The target is a DUF732 domain-containing protein from the Pseudonocardiaceae, possibly a single domain of it, and the binder is a nanobody. In what follows, structures and effects on binding are inferred by computation, not observed.

Target sequence: MSTTTRRLLSACVLASTLFPLVGAPAMADTVTGVYHGSGYSDWGFAIHYARAQAGQRAAADGFAYEDCVETETVIRMFEAHVTWECTRET

Starting nanobody: EVQLVESGGGLVQPGGSLRLSCAASDYSISNNDMGWYRQAPGKGREFVAAIDVFRFTTYADSVKGRFTISRDNSKNTVYLQMNSLRAEDTAVYYCAAKPGGNFRPGYWGQGTQVTVSS

Folding the sequences together gives this model.
Amino acid sequence: MSTTTRRLLSACVLASTLFPLVGAPAMADTVTGVYHGSGYSDWGFAIHYARAQAGQRAAADGFAYEDCVETETVIRMFEAHVTWECTRET
Amino acid sequence: EVQLVESGGGLVQPGGSLRLSCAASDYSISNNDMGWYRQAPGKGREFVAAIDVFRFTTYADSVKGRFTISRDNSKNTVYLQMNSLRAEDTAVYYCAAKPGGNFRPGYWGQGTQVTVSS
Repeated sequence: MSTTTRRLLSACVLASTLFPLVGAPAMADTVTGVYHGSGYSDWGFAIHYARAQAGQRAAADGFAYEDCVETETVIRMFEAHVTWECTRET
Repeated sequence: EVQLVESGGGLVQPGGSLRLSCAASDYSISNNDMGWYRQAPGKGREFVAAIDVFRFTTYADSVKGRFTISRDNSKNTVYLQMNSLRAEDTAVYYCAAKPGGNFRPGYWGQGTQVTVSS
């Protein structure tokens, strides 16, 4: 099974203005999270359960699938592990 | 008590078809990987096919294209459609249920005999 690594999209730009008479640009607040998933299967399904677990954990914190990138994927004979890095705006 | 009961075995000519069923009682298969194994006399138990809760499937190379595993969670049953049967498919076929994605112990059925003979 191929290993897939995806890069986190994380952007946090703090406005530091000394001033214009107009207010500083509003910064988009972002929430980030890192979620691990593990799965086990004698029959080759471990990766599907690993991804389901990471996705459920991310969803519990309000991330959609599209907010997340799989940055690590490890597949062994009977188990799999993934790491998801997720970012969304509040 | 949890039981998995296989049925649908029998005697069939080469080239024929059979459909095996595995019905669970006192146990929901909805969150389980379901699989089929077979064991011919004097041989070890051999993997045949499996299906997970997301309906991904895997098959042994020897049965690909001839056998199809499926599940009907509303009937708490998994099936094995066996087409183009060969003498080499003669075995006792066992159903297995394992909780999906974890190490919890699973369950085995008692087996059903399939005999492919001229």

The site on the target runs from a strand (S38 to S41) through a loop (D42 to G44) into a helix carrying F45, H48, Y49 and A52, with the loop residue F78 nearby. Residues are numbered sequentially along each chain, not by an antibody scheme. At the start, the nanobody surrounds target W43 with framework and CDR side chains, lays CDR2 against the helix, and reaches Y40 and D42 with CDR3. Each step makes substitutions in the template, meaning the best design so far.

The first step changes M to V at position 34, R to G at 55, G to P at 100 and F to I at 103. Together these seem to help predicted binding, and the variant becomes the template. In CDR3, I103 lies against target Y40 as the phenylalanine did, while P100 gives up a faint touch on Y49. Position 34 still only grazes W43, and 55 has no lasting contact either way. Elsewhere, binder P105 meets W43 and D33 leaves F45. Proline may stiffen the loop, but no single substitution can be credited.

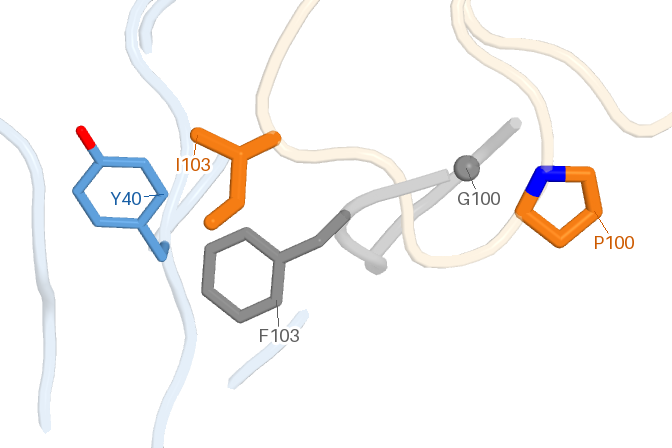
F to I at 103 and G to P at 100 with target Y40, the old binder overlaid on the new pose; in close-ups, old side chains are gray, new ones orange and target residues blue. Each close-up shows one of several predicted models, with close polar atoms joined by dashes; the description keeps to bonds found in a majority of the models.

Next comes D to L at position 33, in CDR1. The binder bearing it is predicted to fall far short of the template. The aspartate rests against target W43 and Y49 and hydrogen-bonds to Y49. Leucine touches W43 and F45 but cannot make that bond. Binder F54 also loses H48 and Y49, and A96 loses W43, suggesting that this polar link helps seat the neighbouring residues too.

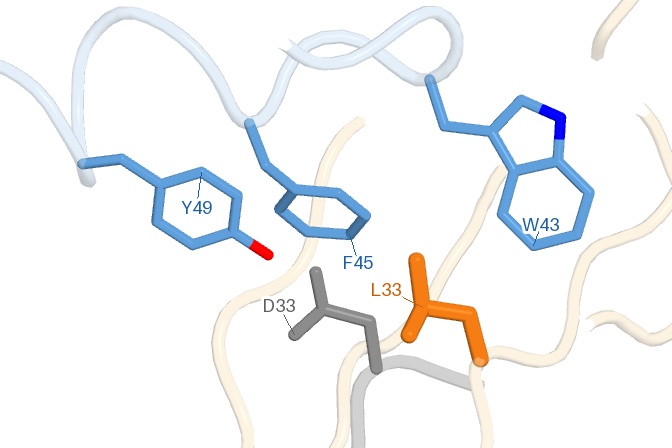
D to L at 33, with target W43, F45 and Y49.

With F to V at position 56, in CDR2, the variant is a weaker predicted binder than the template. Both side chains contact F45 and H48 on the target helix, so the partners alone do not explain the loss. A small branched group probably covers these rings less well than an aromatic one.

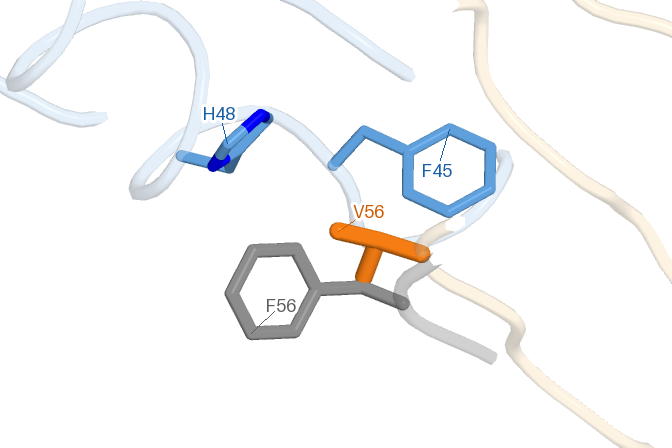
F to V at 56, with target F45 and H48.

Changing G to N at position 101, in CDR3, appears to help binding in the model, and this substitution is carried forward. Glycine has no steady partner, whereas asparagine lies against target G39 and Y49 and hydrogen-bonds to the backbone of Y40. Binder D52 and P100 also gain contact with Y49. An amide suits the exposed backbone of a strand and plausibly anchors CDR3 there.

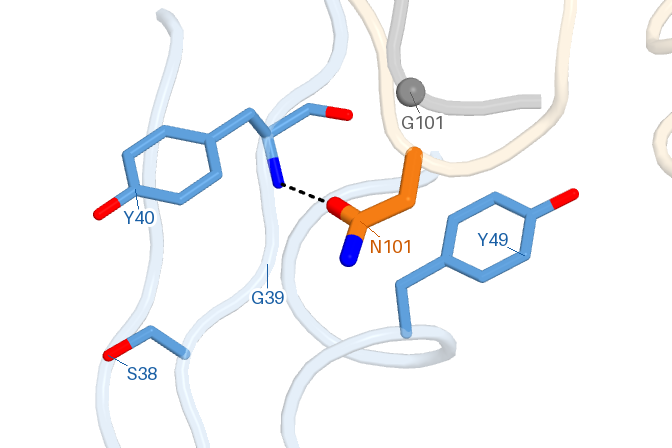
G to N at 101 with target S38, G39, Y40 and Y49, the old binder overlaid on the new pose.

The next step combines G to F at position 35, F to L at 54, T to D at 57 and N to K at 101. This binder greatly underperforms the template in prediction, and no reliable bound structure emerges. In the template, G35 and T57 only brush target W43 and F45 respectively, F54 covers H48, Y49 and A52, and N101 bonds to the strand. Crowding near W43 or loss of the helix and strand contacts could each contribute.

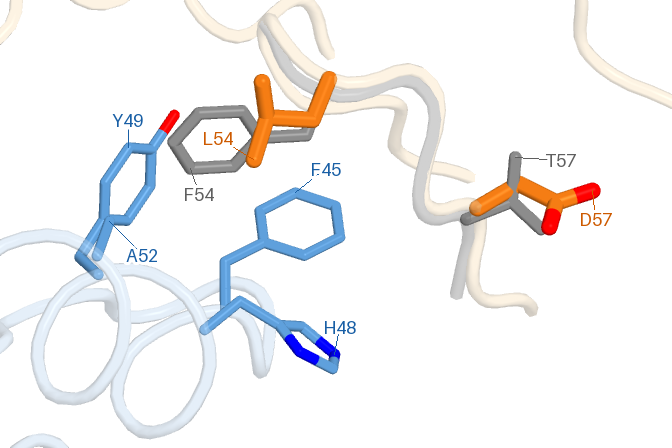
F to L at 54 and T to D at 57, overlaid on the earlier pose with target F45, H48, Y49 and A52.

Now take D to L at position 33, D to N at 52, F to L at 54 and T to F at 58. Set against the template, the variant is expected to bind far more weakly, and the model cannot place it with confidence. It lacks the side chains that hydrogen-bond to target Y49 (D33) and the W43 backbone (T58), and it alters D52 and F54, both against the helix. L33 is costly alone and may be enough to explain the result.

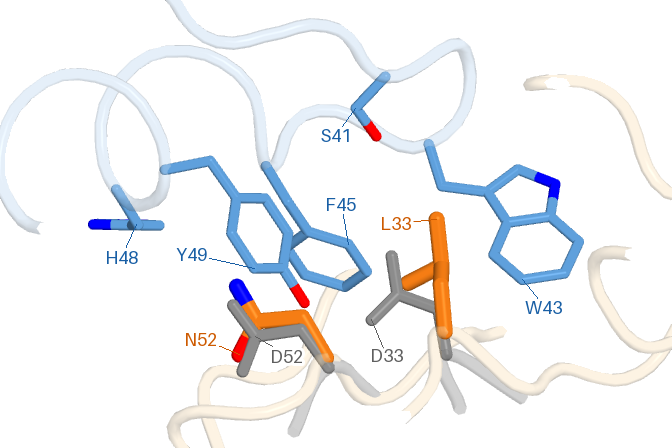
D to L at 33 and D to N at 52, overlaid on the earlier pose with target W43, F45, H48 and Y49.

Another combination is D to W at position 33, D to L at 52, V to F at 53 and N to D at 102. It seems to hurt predicted binding severely, leaving the pose uncertain. Template residues 33, 52 and 53 all meet target Y49, so larger hydrophobic groups may overfill that space. N102 bonds to Y40 backbone to backbone, which aspartate could in principle preserve, but its own effect cannot be separated.

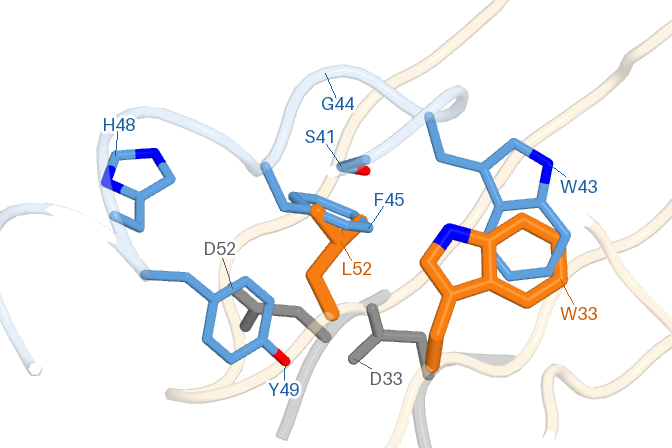
D to L at 52 and D to W at 33, overlaid on the earlier pose with target W43, F45 and Y49.

The binder bearing T to N at position 58, in CDR2, is predicted to perform like the template, which stays in place. Asparagine keeps the hydrogen bond to the target W43 backbone and the contact with F45, though not with G44. Binder N101 gains a bond to the S38 backbone, while D52 loses Y49. Either small polar side chain seems able to serve here.

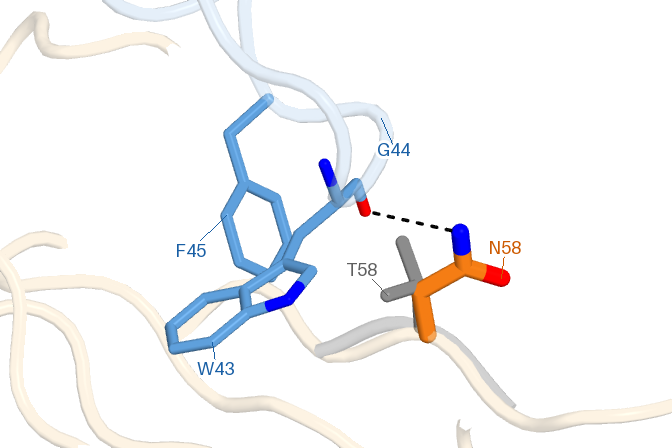
T to N at 58, with target W43, G44 and F45.

The variant with A to V at position 50 is a much weaker predicted binder than the template, with no trustworthy pose. This CDR2 alanine fits against target W43 and F45. Valine adds only two methyl groups, so the space beside those rings is probably very tight.

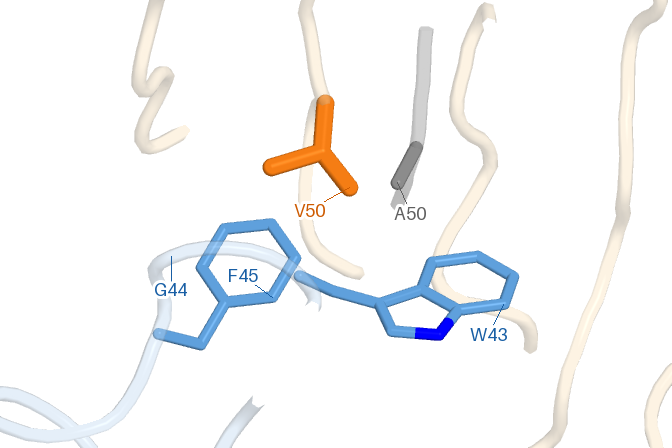
A to V at 50, with target W43, G44 and F45.

Substituting D to K at position 52 seems to do great harm to predicted binding, and again no dependable complex forms. The aspartate sits between target F45 and Y49 without a salt bridge to the target. Lysine is longer as well as oppositely charged, and either property might disturb this close fit.

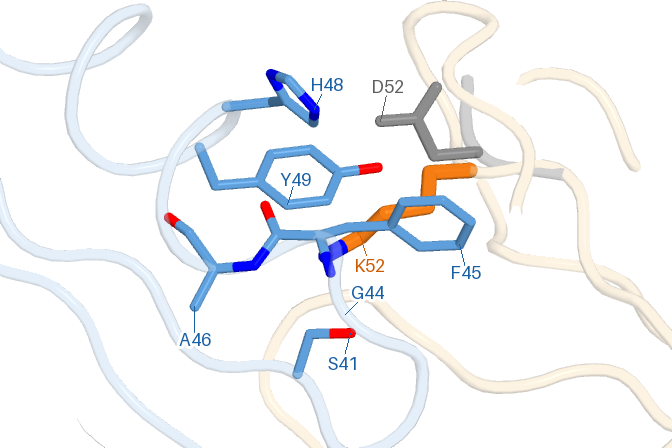
D to K at 52, overlaid on the earlier pose with target F45, H48 and Y49.

The following step makes A to N at position 50, F to R at 54, F to M at 56 and T to L at 58. The resulting binder is computed to do far worse than the template, and its placement is unresolved. CDR2 loses the rings that cover the target helix and the hydroxyl that bonds to the W43 backbone, while position 50 grows beside W43 and F45. Any of these could be responsible.

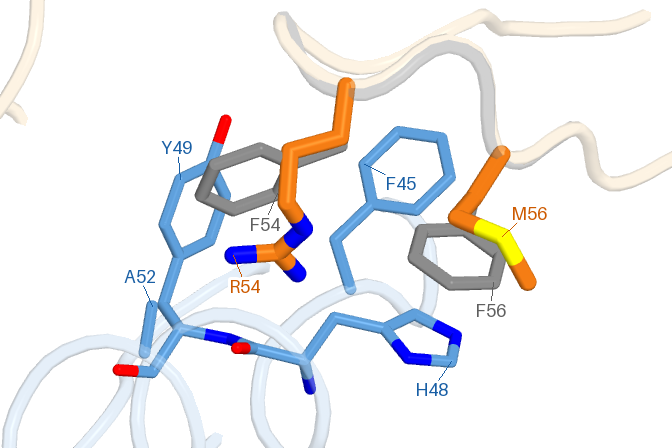
F to R at 54 and F to M at 56, overlaid on the earlier pose with target F45, H48, Y49 and A52.

With I to D at position 103, the variant is a weaker binder than the template in the model. Isoleucine rests on target Y40 and D42, whereas aspartate leaves Y40 and scarcely reaches D42. The likely costs are lost hydrophobic contact and the approach of two negative charges.

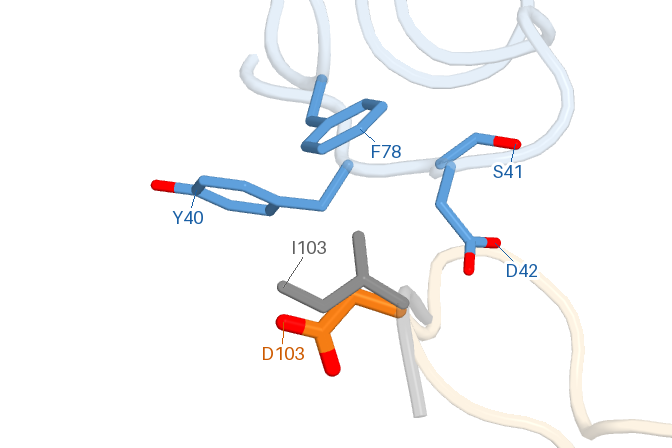
I to D at 103, with target Y40, S41, D42 and F78.

The substitution N to L at position 101 appears to hurt predicted binding. The contacts with target G39 and Y49 and the bond to the Y40 backbone all disappear, and binder D52 and P100 lose Y49. Leucine resembles asparagine in size yet, like glycine, finds no steady partner, which points to the amide as the useful feature.

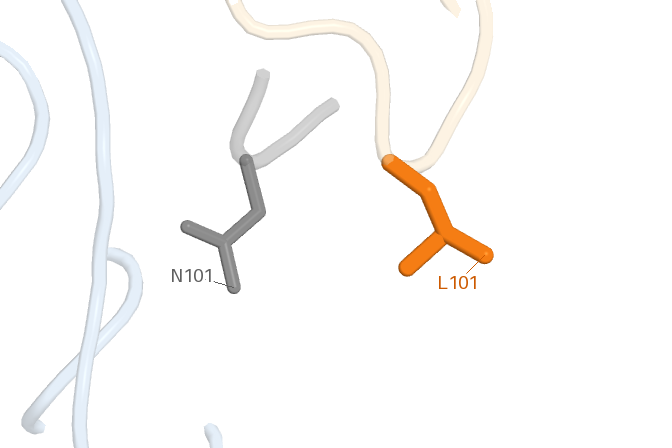
N to L at 101, the old binder overlaid on the new pose, with no target residue near enough to draw.

The binder bearing K to R at position 98, in CDR3, is expected to match the template, so lysine stays. Both residues form a salt bridge with target D42 and lie along W43. A long, positively charged side chain of either kind appears to suffice.

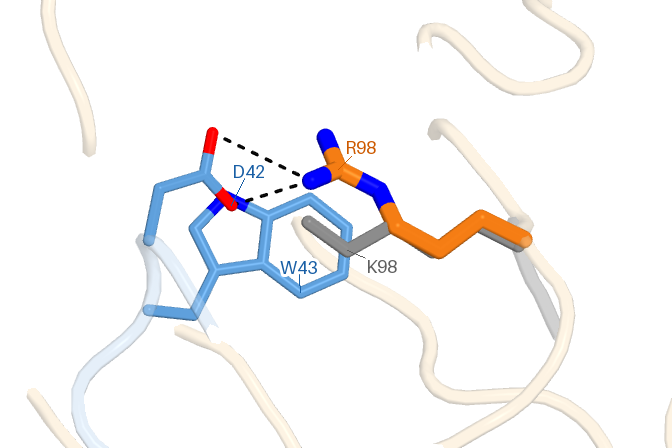
K to R at 98, with target D42 and W43.

The variant with G to V at position 35, in CDR1, is predicted to bind much more weakly than the template. Valine presses on target W43, which glycine only skims, and binder D33 gains F45. However, binder Y37 and A96 lose their packing against W43, and T58 loses G44. The added side chain probably displaces the tryptophan from its pocket, so a new contact need not be a gain.

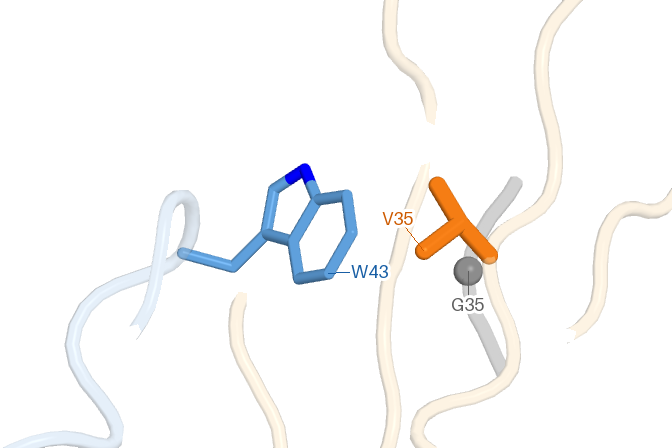
G to V at 35, with target W43.

Changing T to D at position 57, in CDR2, seems to weaken modelled binding. Either residue makes only glancing contact with target F45, although binder D52 loses Y49 in the variant. That loss also accompanies the neutral substitution at 58, so the contacts do not really explain the outcome.

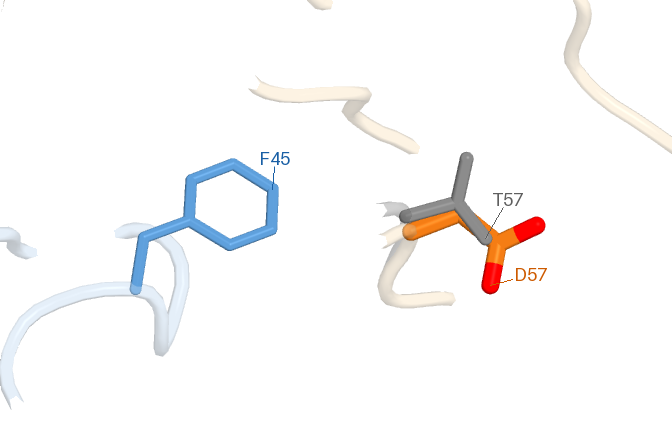
T to D at 57, with target F45.

The binder bearing R to G at position 104, in CDR3, outperforms the template in prediction and replaces it. Arginine has no lasting contact with the target, while glycine hydrogen-bonds through its backbone to D42. Neighbouring I103 also reaches target F78. Glycine's freedom of backbone angle may let the loop settle closer.

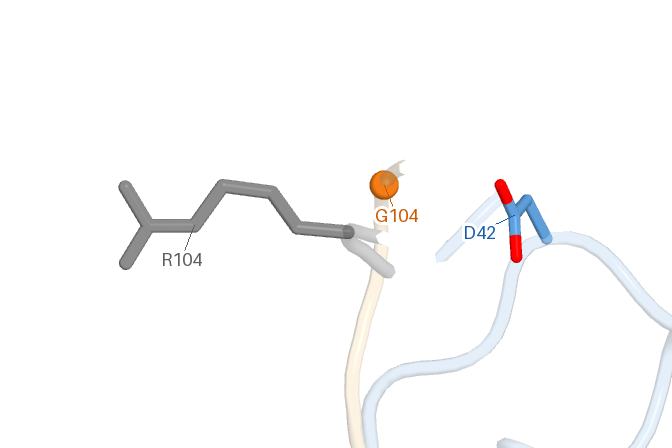
R to G at 104, with target D42.

The variant with F to Y at position 56 is an equivalent predicted binder, and the template keeps its phenylalanine. Tyrosine lies on the same target residues, F45 and H48, and its hydroxyl adds no bond to the target. Taken with the valine result, this suggests that the ring is what matters.

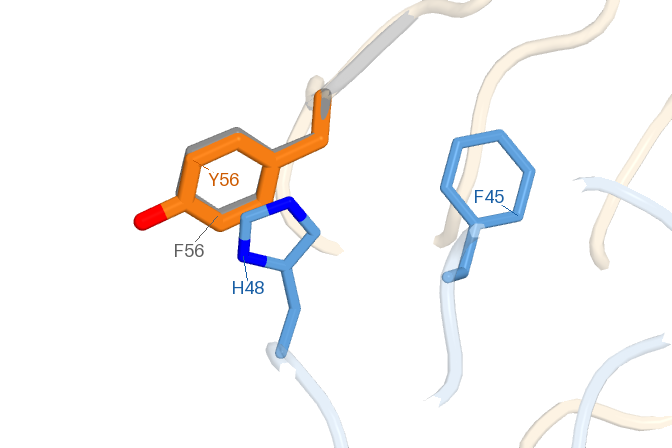
F to Y at 56, with target F45 and H48.

The best design overall carries V34, G55, P100, N101, I103 and G104. It is predicted to bind far better than the starting nanobody, with a confidently modelled interface.

Final nanobody: EVQLVESGGGLVQPGGSLRLSCAASDYSISNNDVGWYRQAPGKGREFVAAIDVFGFTTYADSVKGRFTISRDNSKNTVYLQMNSLRAEDTAVYYCAAKPPNNIGPGYWGQGTQVTVSS

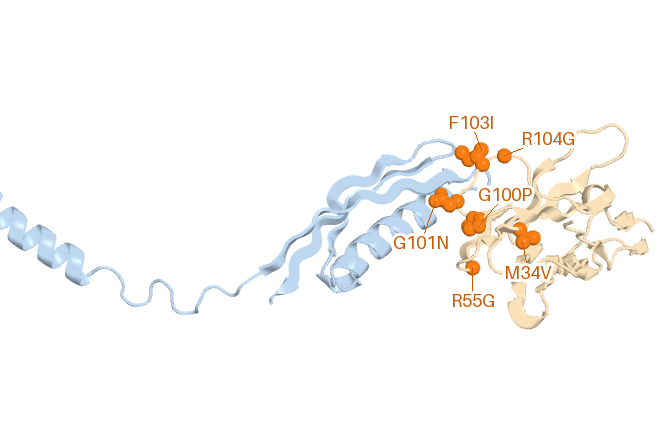
The whole final complex, with the target pale blue, the binder pale orange and side chains that differ from the start as orange spheres.

For this target, the predictions favor a roomy pocket for W43, lined by binder Y37, F47, A50, A96 and K98, with Y37 supplying a hydrogen bond. Positions 35 and 50 do best kept small, since even valine is costly at either. Against the target helix they favor D33 and the V53 backbone bonding to Y49, a compact D52, and phenylalanine or tyrosine at 56. F54 also covers the helix, though it is never varied alone. Threonine or asparagine at 58 serves the W43 backbone.

In CDR3, the predictions favor lysine or arginine at 98 opposite target D42, asparagine at 101 and the backbone of 102 bonding to the Y40 backbone, a hydrophobic residue at 103 against Y40 and F78, and glycine at 104. They disfavor added bulk around W43, leucine in place of the hydrogen-bonding residues at 33 and 101, lysine at 52, and aspartate at 57 or 103. Although the site is rich in aromatic rings, it appears to reward close fit and well-placed polar groups more than extra hydrophobic bulk.